# Substitutions in an antibody Fv modelled against a fluoroquinolone export ATP-binding protein

The target was a fluoroquinolone export ATP-binding protein from Bacillota, possibly a single domain of it. The site comprised two helical segments, the loops following them and the end of the chain.

Target sequence: MLEHAGIIIEEPGYIRSLSGYRNLEYLYRITHKKDPAAIHSIMLKVGLDPQSRKKVCHYSLGMRQRLAIAQATMENQAILILDEPMNGLDKDGVAEMRKFFLEQKGMGKLILLASHNKDDIELLCDEVYEMDHGMLQKVTGD

Starting Fv: VH: QVQLQESGPGLVKPSQTLSLTCSFSGFDSPGSRYGIGWIRQPSGKGLEWLAYIDSSGTTDYNPSLKSRLTISKDTSKNQVSLKITSVTAADTAVYFCARVFEGRLDYWGQGTLVTVSS VL: DIQMTQSTSSLSASVGDRVTITCRASQRLRYNLAWYQQKPGKAVKLLIYYVLLDQSGVPSRFSGSGSGTDYTLTISSLQQEDFATYFCQQWKRPPQTFGQGTKLEIK

Computed backbone of the complex, before any changes:
């Protein structure tokens, strides 16, 4: 059921001495043939330079979050499971990623979003649930 | 290639039932991913939403017209039908069907004119 | 019901002009707004959905913006084929409703 899902629950174990591109290429090739164009495209969409030689160990928190979003979506997964995907992003980065997730939603993907940010929930979500002490309740009204 | 085509009687007498059919092709309708909606436009006027049916058979109707509307589908024929009972001159319009995807109407038929007249 | 108002029913412009068409909702919307183009004798065409996203095959001169209750469709450099009637649509709350339309005419 979840074999084709993109997941951001915990930060992936990146190879810190490699660039973002090389990390994504390594992960992509576990299940796919080499596809430099796919990796270039997704890095640009999340606002990372695919030609940068900067090592992941030198990434800011926002850059690492963008890399995680790229990793979760680079295989064109039909289901996205995202835990606090906006963490580490500045104001402009949040706006960019909201548009990116609207594009993913517009492609018909199923998106499960966990967020404490009410603006993200109101902008992106069709149905809202609240988790309290392990109990899941649907939030009615909007 | 996505295509939708409306068909209807052209002319209907007052008090009768208007029956319309939407025939569509070029997309699968598994689960609740795509639905079919009906919209009408009286001459020189705006668009009015009428009814919607999804792939699972769930329906939704414009509340102002609900008592007169019935939408149904024939999954074996890729067809959706709309019936409007007790028609009057106010029901004269061009009737469109359209594919509903994530709330938006991404493909429309060309429309069919229905005139209600004695 | 959420009412959608396009206060301008007709707008005159010349080829090459930048044109802005506005739409106001009676309640706050979020992403649940689209823009459509209608020409006589042709199927209605979806231009913009989710307020700002281009439908596939729509020229880049069309763009959407807005938030809250106020939304706009912009045509950055008007072309001959863009003379048509434009409608906004909301689906935040059933029933879905449309603006009354803005007819864009040649000046």
């Amino acid at each position: 059921m979840l074999e084709h899902a993109g997941i951001i629950i915990e930060e992936p174990g990146y190879i810190r001495s490699l660039s973002g591109y090389r990390n994504l290429e390594y992960l992509y090739r576990i299940t796919h043939k080499k596809d430099p164009a796919a990796i270039h495209s997704i890095m640009l969409k999340v606002g990372l330079d695919p030609q940068s030689r900067k090592k992941v160990c030198h990434y800011s928190l926002g850059m690492r979050q963008r890399l995680a979003i790229a990793q979760a979506t680079m295989e064109n997964q039909a289901i996205l499971i995202l835990d606090e995907p906006m963490n580490g992003l500045d104001k402009d980065g949040v706006a960019e990623m909201r548009k990116f997730f609207l594009e993913q939603k517009g492609m018909g993907k199923l998106i499960l979003l966990a967020s404490h940010n009410k603006d993200d929930i109101e902008l992106l979500c069709d149905e809202v649930y609240e988790m309290d002490h392990g109990m899941l309740q649907k939030v009615t009204g909007d | 290639q996505v295509q939708l085509q409306e068909s209807g009687p052209g002319l209907v007498k007052p008090s009768q039932t208007l029956s319309l059919t939407c025939s569509f092709s070029g997309f699968d309708s598994p689960g609740s991913r795509y639905g079919i909606g009906w919209i009408r436009q009286p001459s020189g006027k705006g668009l009015e939403w009428l009814a919607y049916i999804d792939s699972s058979g769930t329906t939704d109707y414009n509340p102002s017209l609900k008592s007169r509307l019935t939408i149904s589908k024939d999954t074996s024929k890729n067809q959706v039908s709309l019936k409007i009972t007790s028609v009057t001159a106010a029901d004269t319009a061009v009737y469109f069907c359209a594919r509903v995807f994530e709330g938006r109407l991404d493909y429309w038929g060309q429309g069919t004119l229905v005139t209600v007249s004695s | 019901d959420i009412q959608m108002t396009q206060s301008t029913s007709s707008l005159s412009a010349s080829v090459g002009d930048r044109v802005t068409i506005t739409c106001r909702a009676s309640q706050r919307l979020r992403y649940n707004l689209a823009w459509y183009q209608q020409k006589p004798g042709k199927a209605v065409k979806l231009l913009i959905y989710y307020v700002l996203l281009d439908q596939s095959g729509v020229p880049s001169r069309f763009s959407g913006s807005g938030s809250g209750t106020d939304y706009t469709l912009t045509i950055s450099s008007l072309q001959q084929e863009d003379f048509a009637t434009y409608f906004c649509q909301q689906w935040k709350r059933p029933p879905q409703t449309f603006g009354q339309g803005t007819k864009l005419e040649i000046k």

Numbering is sequential along each chain and follows no antibody scheme. Binder residues are marked heavy or light, and all others belong to the target, where the site lay mainly within Lys99 to Gly108, Ile121 to Val128, and Gly141 to Asp142. All structures and outcomes here were predicted by computation, and none was measured. Each mutant was made from, and compared with, the best design up to that point, called the template.

## Heavy CDR3 and the light-chain face around target Leu102

Heavy Phe101Arg replaced a CDR3 ring that only grazed Gly106 and Gly108. The mutant was predicted to bind less tightly than the template and was set aside. The arginine could not be placed reliably, and the ring's marginal contacts did little to explain the decline.

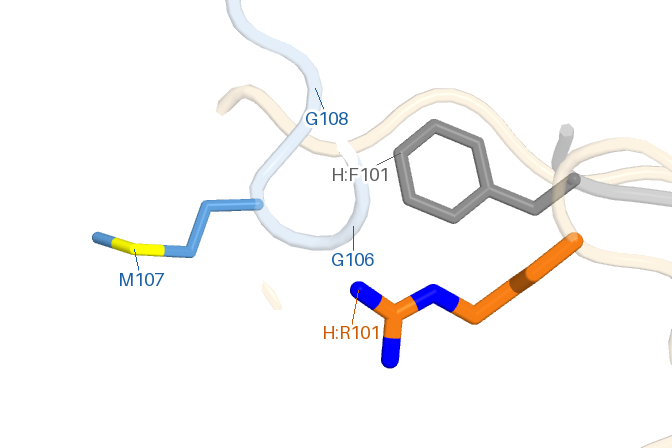
Heavy Phe101Arg is shown with the old side chain in gray, the new one in orange, and target Gly106, Met107 and Gly108 in blue. These views use one predicted model apiece and draw its polar contacts as dashes; the text goes by what most predictions agree on, which may be fewer bonds.

Light Leu53Lys altered a CDR2 leucine that rested against Lys99, Leu102 and Glu103. The substitution weakened predicted affinity and was not kept. The lysine's position was uncertain, but a flexible, charged side chain probably covered Leu102 and the aliphatic stems of its neighbours less well than leucine did.

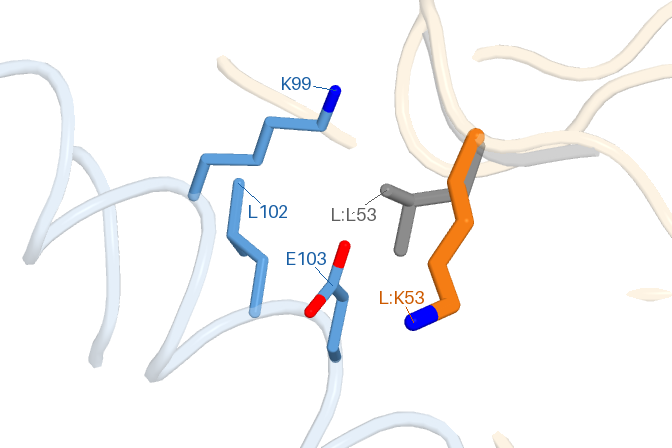
Light Leu53Lys is overlaid on the template's pose beside target Lys99, Leu102 and Glu103.

Light Arg30Tyr/Leu53Lys combined the same lysine with replacement of a CDR1 arginine, which lay against Glu122, hydrogen-bonded to its backbone and formed a salt bridge with Asp142. Computed affinity diminished relative to the template. Neither new residue was placed with confidence. Tyrosine could not have preserved the salt bridge, but its cost was unclear because light Leu53Lys was already unfavorable alone.

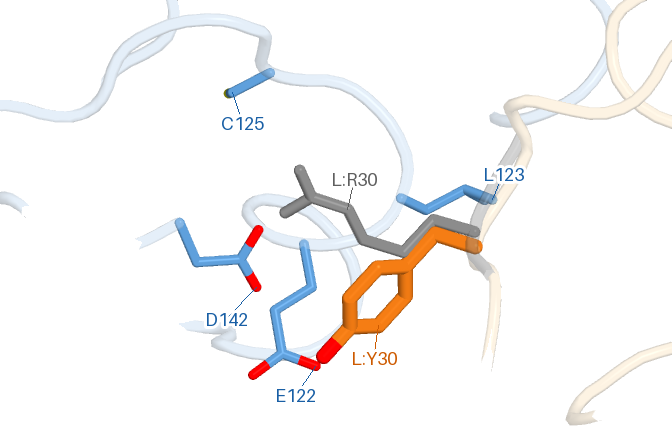
Light Arg30Tyr is overlaid on the template's pose with target Glu122, Leu123, Cys125 and Asp142.

Light Tyr50Phe removed the hydroxyl from a CDR2 ring lying across Leu102, Lys105 and Gly106. The sequence containing it was predicted to bind more loosely, and the tyrosine stayed. No dependable geometry emerged for phenylalanine. The hydroxyl may have suited the polar end of the helix, although no hydrogen bond to the target had been identified for it.

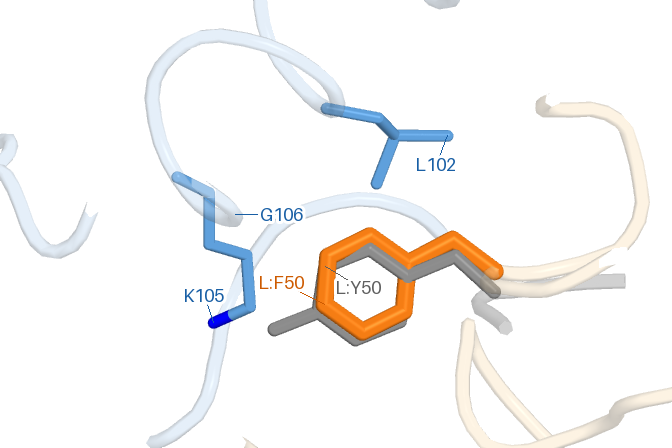
Light Tyr50Phe is shown with target Leu102, Lys105 and Gly106.

Light Tyr31His/Tyr49Gln exchanged two tyrosines. The first, in CDR1, contacted Leu102, Lys105, Leu123, Leu124 and Asp126, with hydrogen bonds to Lys105 and Asp126; the second, in the framework, merely brushed Gly106. Modelled in complex, the mutant seemed about equal to the template, which was retained.

Light His31 kept both hydrogen bonds, lay against Leu123 and Asp126, and added a bond to the Cys125 backbone. Light Gln49 made no lasting contact, and light Leu53 lost touch with Lys99. The preserved and added polar bonds may have offset the reduced packing.

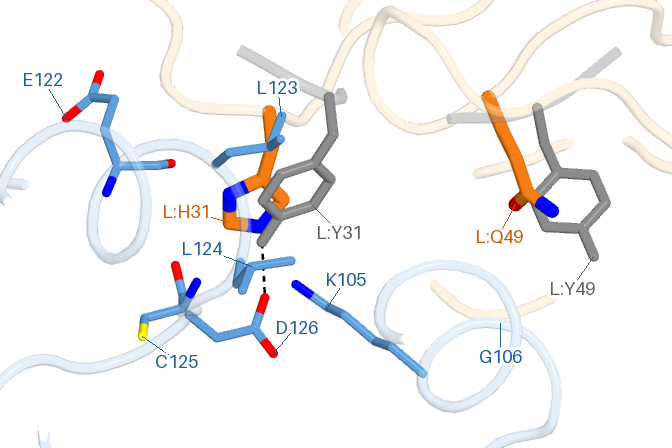
Light Tyr31His/Tyr49Gln is shown with target Lys105, Gly106 and Glu122 through Asp126.

## The heavy-chain periphery and the light chain near target Asp142 and Lys99

Heavy Gly31Ser/Leu105Phe changed a CDR1 and a CDR3 residue, neither in regular contact with the target. Here the pair lowered predicted binding and was dropped. The new side chains could not be located reliably, and contacts offered no explanation, though an effect on loop shape was possible.

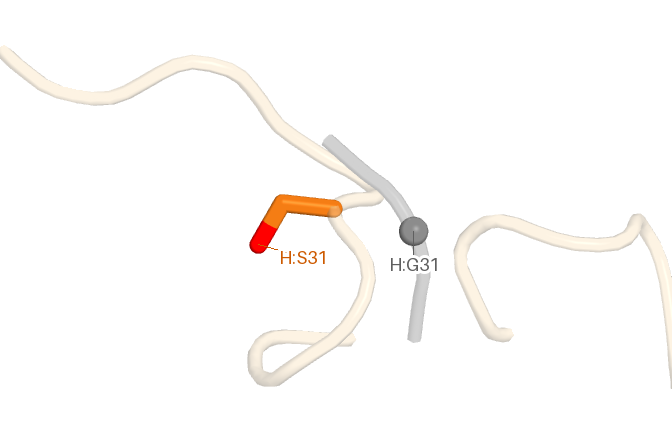
Heavy Gly31Ser is overlaid on the template's pose, with no target residue near enough to draw.

Light Lys92Arg replaced a CDR3 lysine that scarcely reached Asp142. This mutant was predicted to bind more tightly and became the template. The arginine formed a salt bridge with Asp142, and elsewhere heavy Glu102 settled against Gly108. Since the charge was unchanged, the gain probably came from arginine's longer reach and its guanidinium group, which pairs well with a carboxylate.

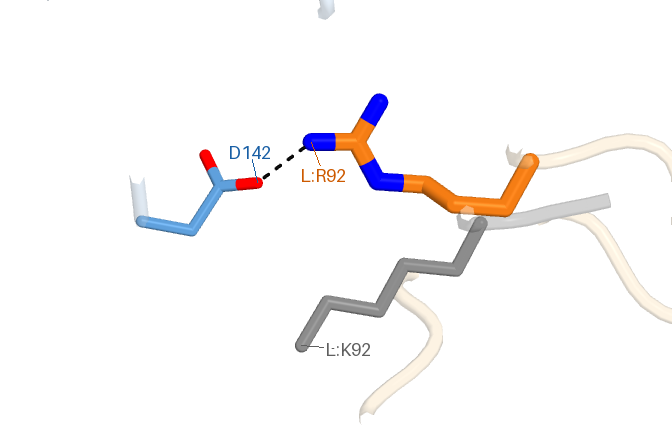
Light Lys92Arg is shown with target Asp142.

Light Tyr49Asp/Arg92Asn replaced both the framework tyrosine at the edge of Gly106 and the arginine now paired with Asp142. The combination greatly weakened predicted affinity and was discarded. Neither residue had a trustworthy placement. A short, neutral asparagine could not sustain the salt bridge, and the aspartate added negative charge near a partly acidic site, but the two effects were not separated.

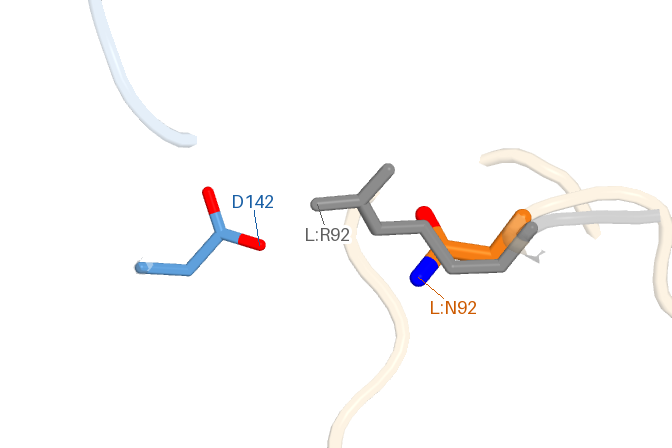
Light Arg92Asn is overlaid on the template's pose beside target Asp142.

Light Arg28Tyr/Leu52Asp removed a CDR1 arginine in glancing contact with Glu122 and Asp142, together with a CDR2 leucine that leaned on Lys99. Computed affinity fell sharply relative to the template, and the new residues' positions were unresolved. Losing positive charge near the acidic residues, putting a carboxylate in a packing position, or both could have been responsible.

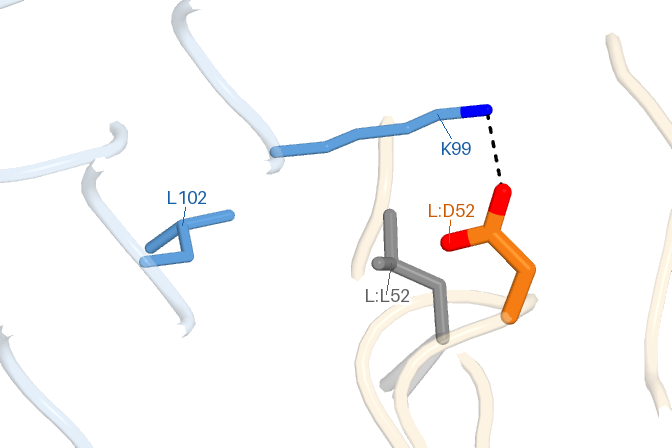
Light Leu52Asp is shown with target Lys99 and Leu102.

Light Leu53Glu put an acid in place of the leucine covering Lys99, Leu102 and Glu103. The resulting sequence was predicted to bind far more loosely, so the leucine remained. The glutamate could not be positioned with confidence. Because both charges had fared poorly here, loss of nonpolar packing was the likeliest common cause, perhaps aggravated in this case by repulsion from Glu103.

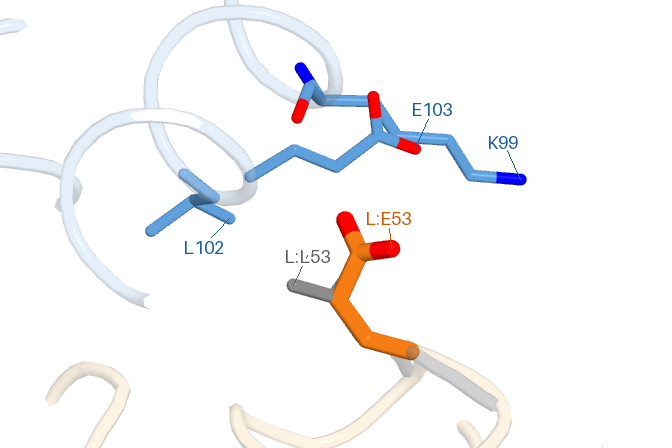
Light Leu53Glu is overlaid on the template's pose with target Lys99, Leu102 and Glu103.

## Heavy CDR3 at target Gly108 and light CDR1 at target Glu122 to Asp126

Heavy Phe101Arg/Glu102Arg changed adjacent CDR3 residues, which in this template lay against Met107 and Gly108, respectively. Modelled with the target, the mutant appeared to be a stronger binder, and both substitutions were carried forward.

Heavy Arg101 only skimmed Gly106 and Met107, whereas heavy Arg102 rested on Gly108 and hydrogen-bonded to the backbones of Gly108 and Lys109. Heavy Arg104 gained packing with Gly106, as did light Tyr31 with Glu122, and light Asn32 bonded to Asp126. In exchange, heavy Arg33 and light Arg30 lost bonds to the backbones of Met107 and Cys125, respectively, and light Tyr31 left Leu102.

Heavy Phe101Arg alone had been unfavorable in the starting design, which pointed toward heavy Glu102Arg, although that substitution was never tested singly. It may have helped by removing an acid that had initially sat close to Asp126.

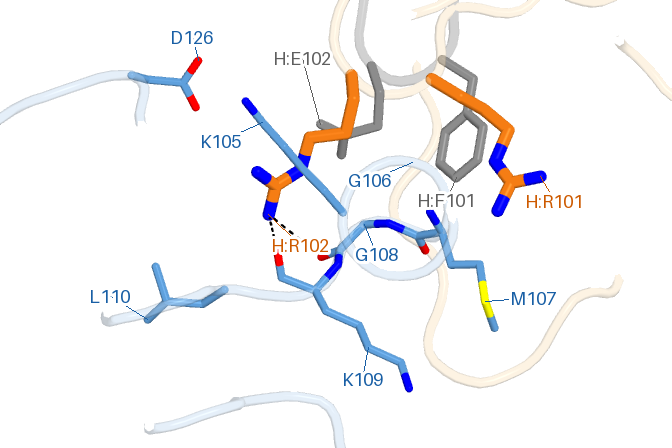
Heavy Phe101Arg/Glu102Arg is shown with target Lys105 through Leu110 and Asp126.

Light Leu29Thr altered a CDR1 residue with no persistent target contact. Here the substitution raised predicted binding and entered the template. Threonine likewise stayed clear of the target, so contacts did not account for the gain. A smaller, branched residue might have adjusted the loop presenting light Arg28 and light Arg30.

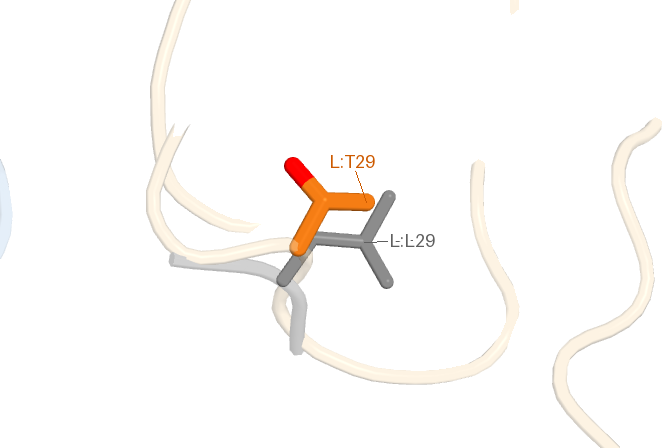
Light Leu29Thr is shown without target residues, none being close enough to draw.

Light Arg30Asn/Leu53Gly replaced the arginine that now formed a salt bridge with Glu122 and bonded to the backbones of Cys125 and Asp142, along with the leucine over Lys99, Leu102 and Glu103. The mutant was predicted to bind much less tightly than the template. Its geometry at both positions was uncertain. It presumably gave up a charge pair and a nonpolar contact together, with the share of each unknown.

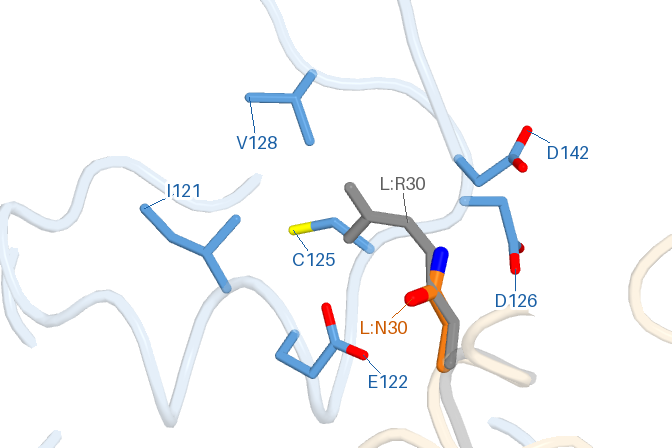
Light Arg30Asn is overlaid on the template's pose among target residues including Glu122, Cys125, Asp126 and Asp142.

Light Arg30Gly/Val51Ala removed the same arginine side chain and shortened a CDR2 valine that had no consistent target contact. This sequence was expected to bind far more loosely and was not adopted. Light Gly30 offered only a hydrogen bond from its backbone to Glu122, and light Ala51 remained out of contact. Light Arg28 also lost its contact with Asp142, and light Asn32 its bond to Asp126, suggesting a wider disturbance of CDR1.

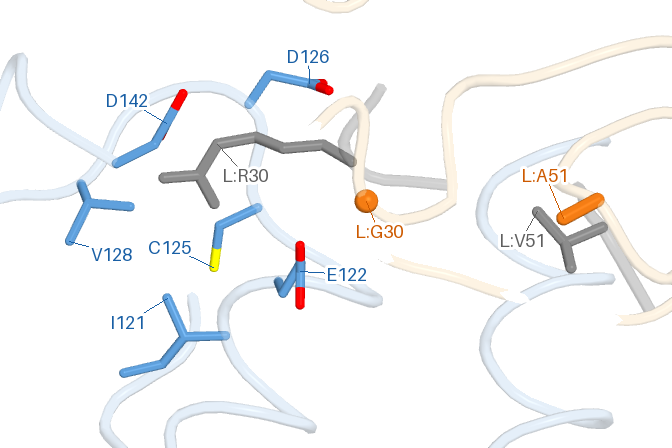
Light Arg30Gly/Val51Ala is shown with target Ile121, Glu122, Cys125, Asp126, Val128 and Asp142.

Light Arg30Gly alone removed the side chain engaging Glu122, Cys125 and Asp142 while leaving the valine intact. In the modelled complex it seemed a much weaker binder, and the template stood. Glycine hardly reached Glu122, and light Arg28 again parted from Asp142. Loss of the arginine thus sufficed for a large decline, probably because it supplied both a complementary charge and hydrogen-bond donors.

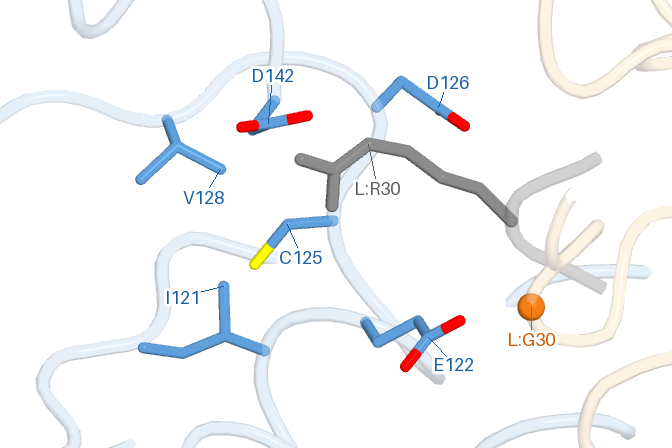
Light Arg30Gly is shown among target residues including Glu122, Cys125 and Asp142.

Heavy Arg102Tyr replaced the arginine that lay on Gly108 and bonded to the Gly108 and Lys109 backbones. Here the substitution raised computed binding and was carried forward. Tyrosine gave up those bonds but lay against Met107 and Gly108, while light Leu52 regained contact with Lys99. Positive charge therefore seemed unnecessary at this position, where a flat ring may have better matched the methionine and the exposed glycine backbone.

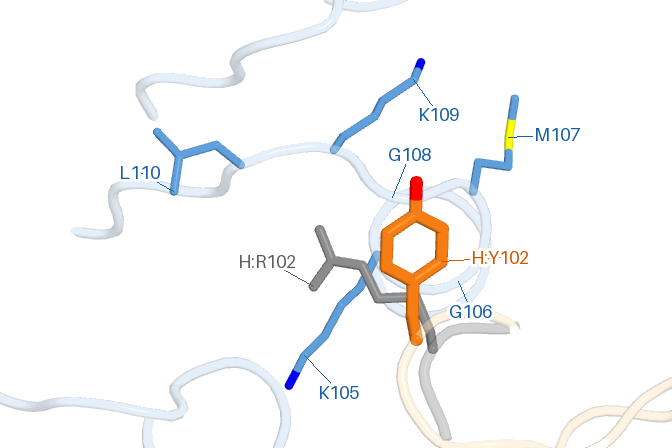
Heavy Arg102Tyr is shown with target Lys105 through Leu110.

Heavy Tyr102Gln/light Asn32Asp removed that ring from Met107 and Gly108 and changed the CDR1 amide that hydrogen-bonded to Asp126. Predicted affinity diminished versus the template, which was kept. Heavy Gln102 made only faint contact with Lys105, Gly106 and Gly108, and light Asp32 sat near the like-charged Asp126. Light Arg30 gained packing against Asp142 but lost its Glu122 salt bridge, and light Arg92 lost a bond to the Asp126 backbone. Reduced packing and charge repulsion were both plausible causes, and neither was isolated.

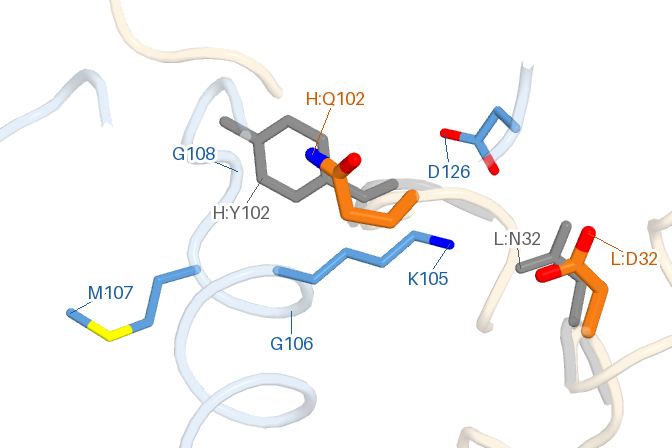
Heavy Tyr102Gln/light Asn32Asp is shown with target Lys105 through Gly108 and Asp126.

## The interface as a whole

The best design overall differed from the start by heavy Phe101Arg/Glu102Tyr and light Leu29Thr/Lys92Arg. It was predicted to bind far better than the starting Fv, and its interface was modelled with moderate confidence.

Final Fv: VH: QVQLQESGPGLVKPSQTLSLTCSFSGFDSPGSRYGIGWIRQPSGKGLEWLAYIDSSGTTDYNPSLKSRLTISKDTSKNQVSLKITSVTAADTAVYFCARVRYGRLDYWGQGTLVTVSS VL: DIQMTQSTSSLSASVGDRVTITCRASQRTRYNLAWYQQKPGKAVKLLIYYVLLDQSGVPSRFSGSGSGTDYTLTISSLQQEDFATYFCQQWRRPPQTFGQGTKLEIK

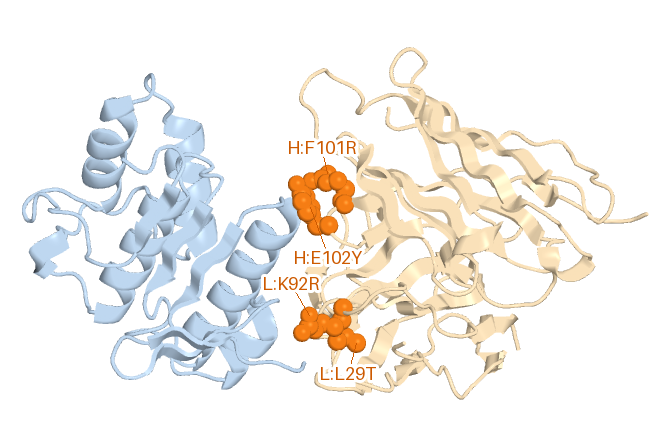
The final complex is shown with the target in pale blue, the binder in pale orange and the side chains differing from the start as orange spheres.

The predictions favored arginines facing the acidic patch of Glu122, Asp126 and Asp142, with single substitutions supporting light Arg30 and light Arg92. In the final model, light Arg30 paired with Glu122, and light Arg28 with Glu122 and Asp142. Light Arg92 now bonded to the Asp126 and Asp142 backbones in place of its earlier salt bridge, while light Arg30 and light Arg93 also reached the Asp142 backbone. Nearby, neutral light Asn32 bonded to Asp126 and light Tyr31 covered Glu122 and Leu123, although histidine had been tolerated there in a double mutant. Threonine was preferred to leucine at light position 29 without steady contact.

Along Lys99 to Gly108, the predictions favored mostly uncharged packing surfaces: tyrosine at light position 50, leucine at light position 53 and, less certainly, 52, and tyrosine at heavy position 102. Heavy Arg104 added a bond to the Gly106 backbone. The models disfavored either charge at light position 53, removal of the light Tyr50 hydroxyl and loss of the light Arg30 side chain. Aspartate at light positions 32, 49 and 52 also appeared best avoided, although that evidence came only from paired substitutions.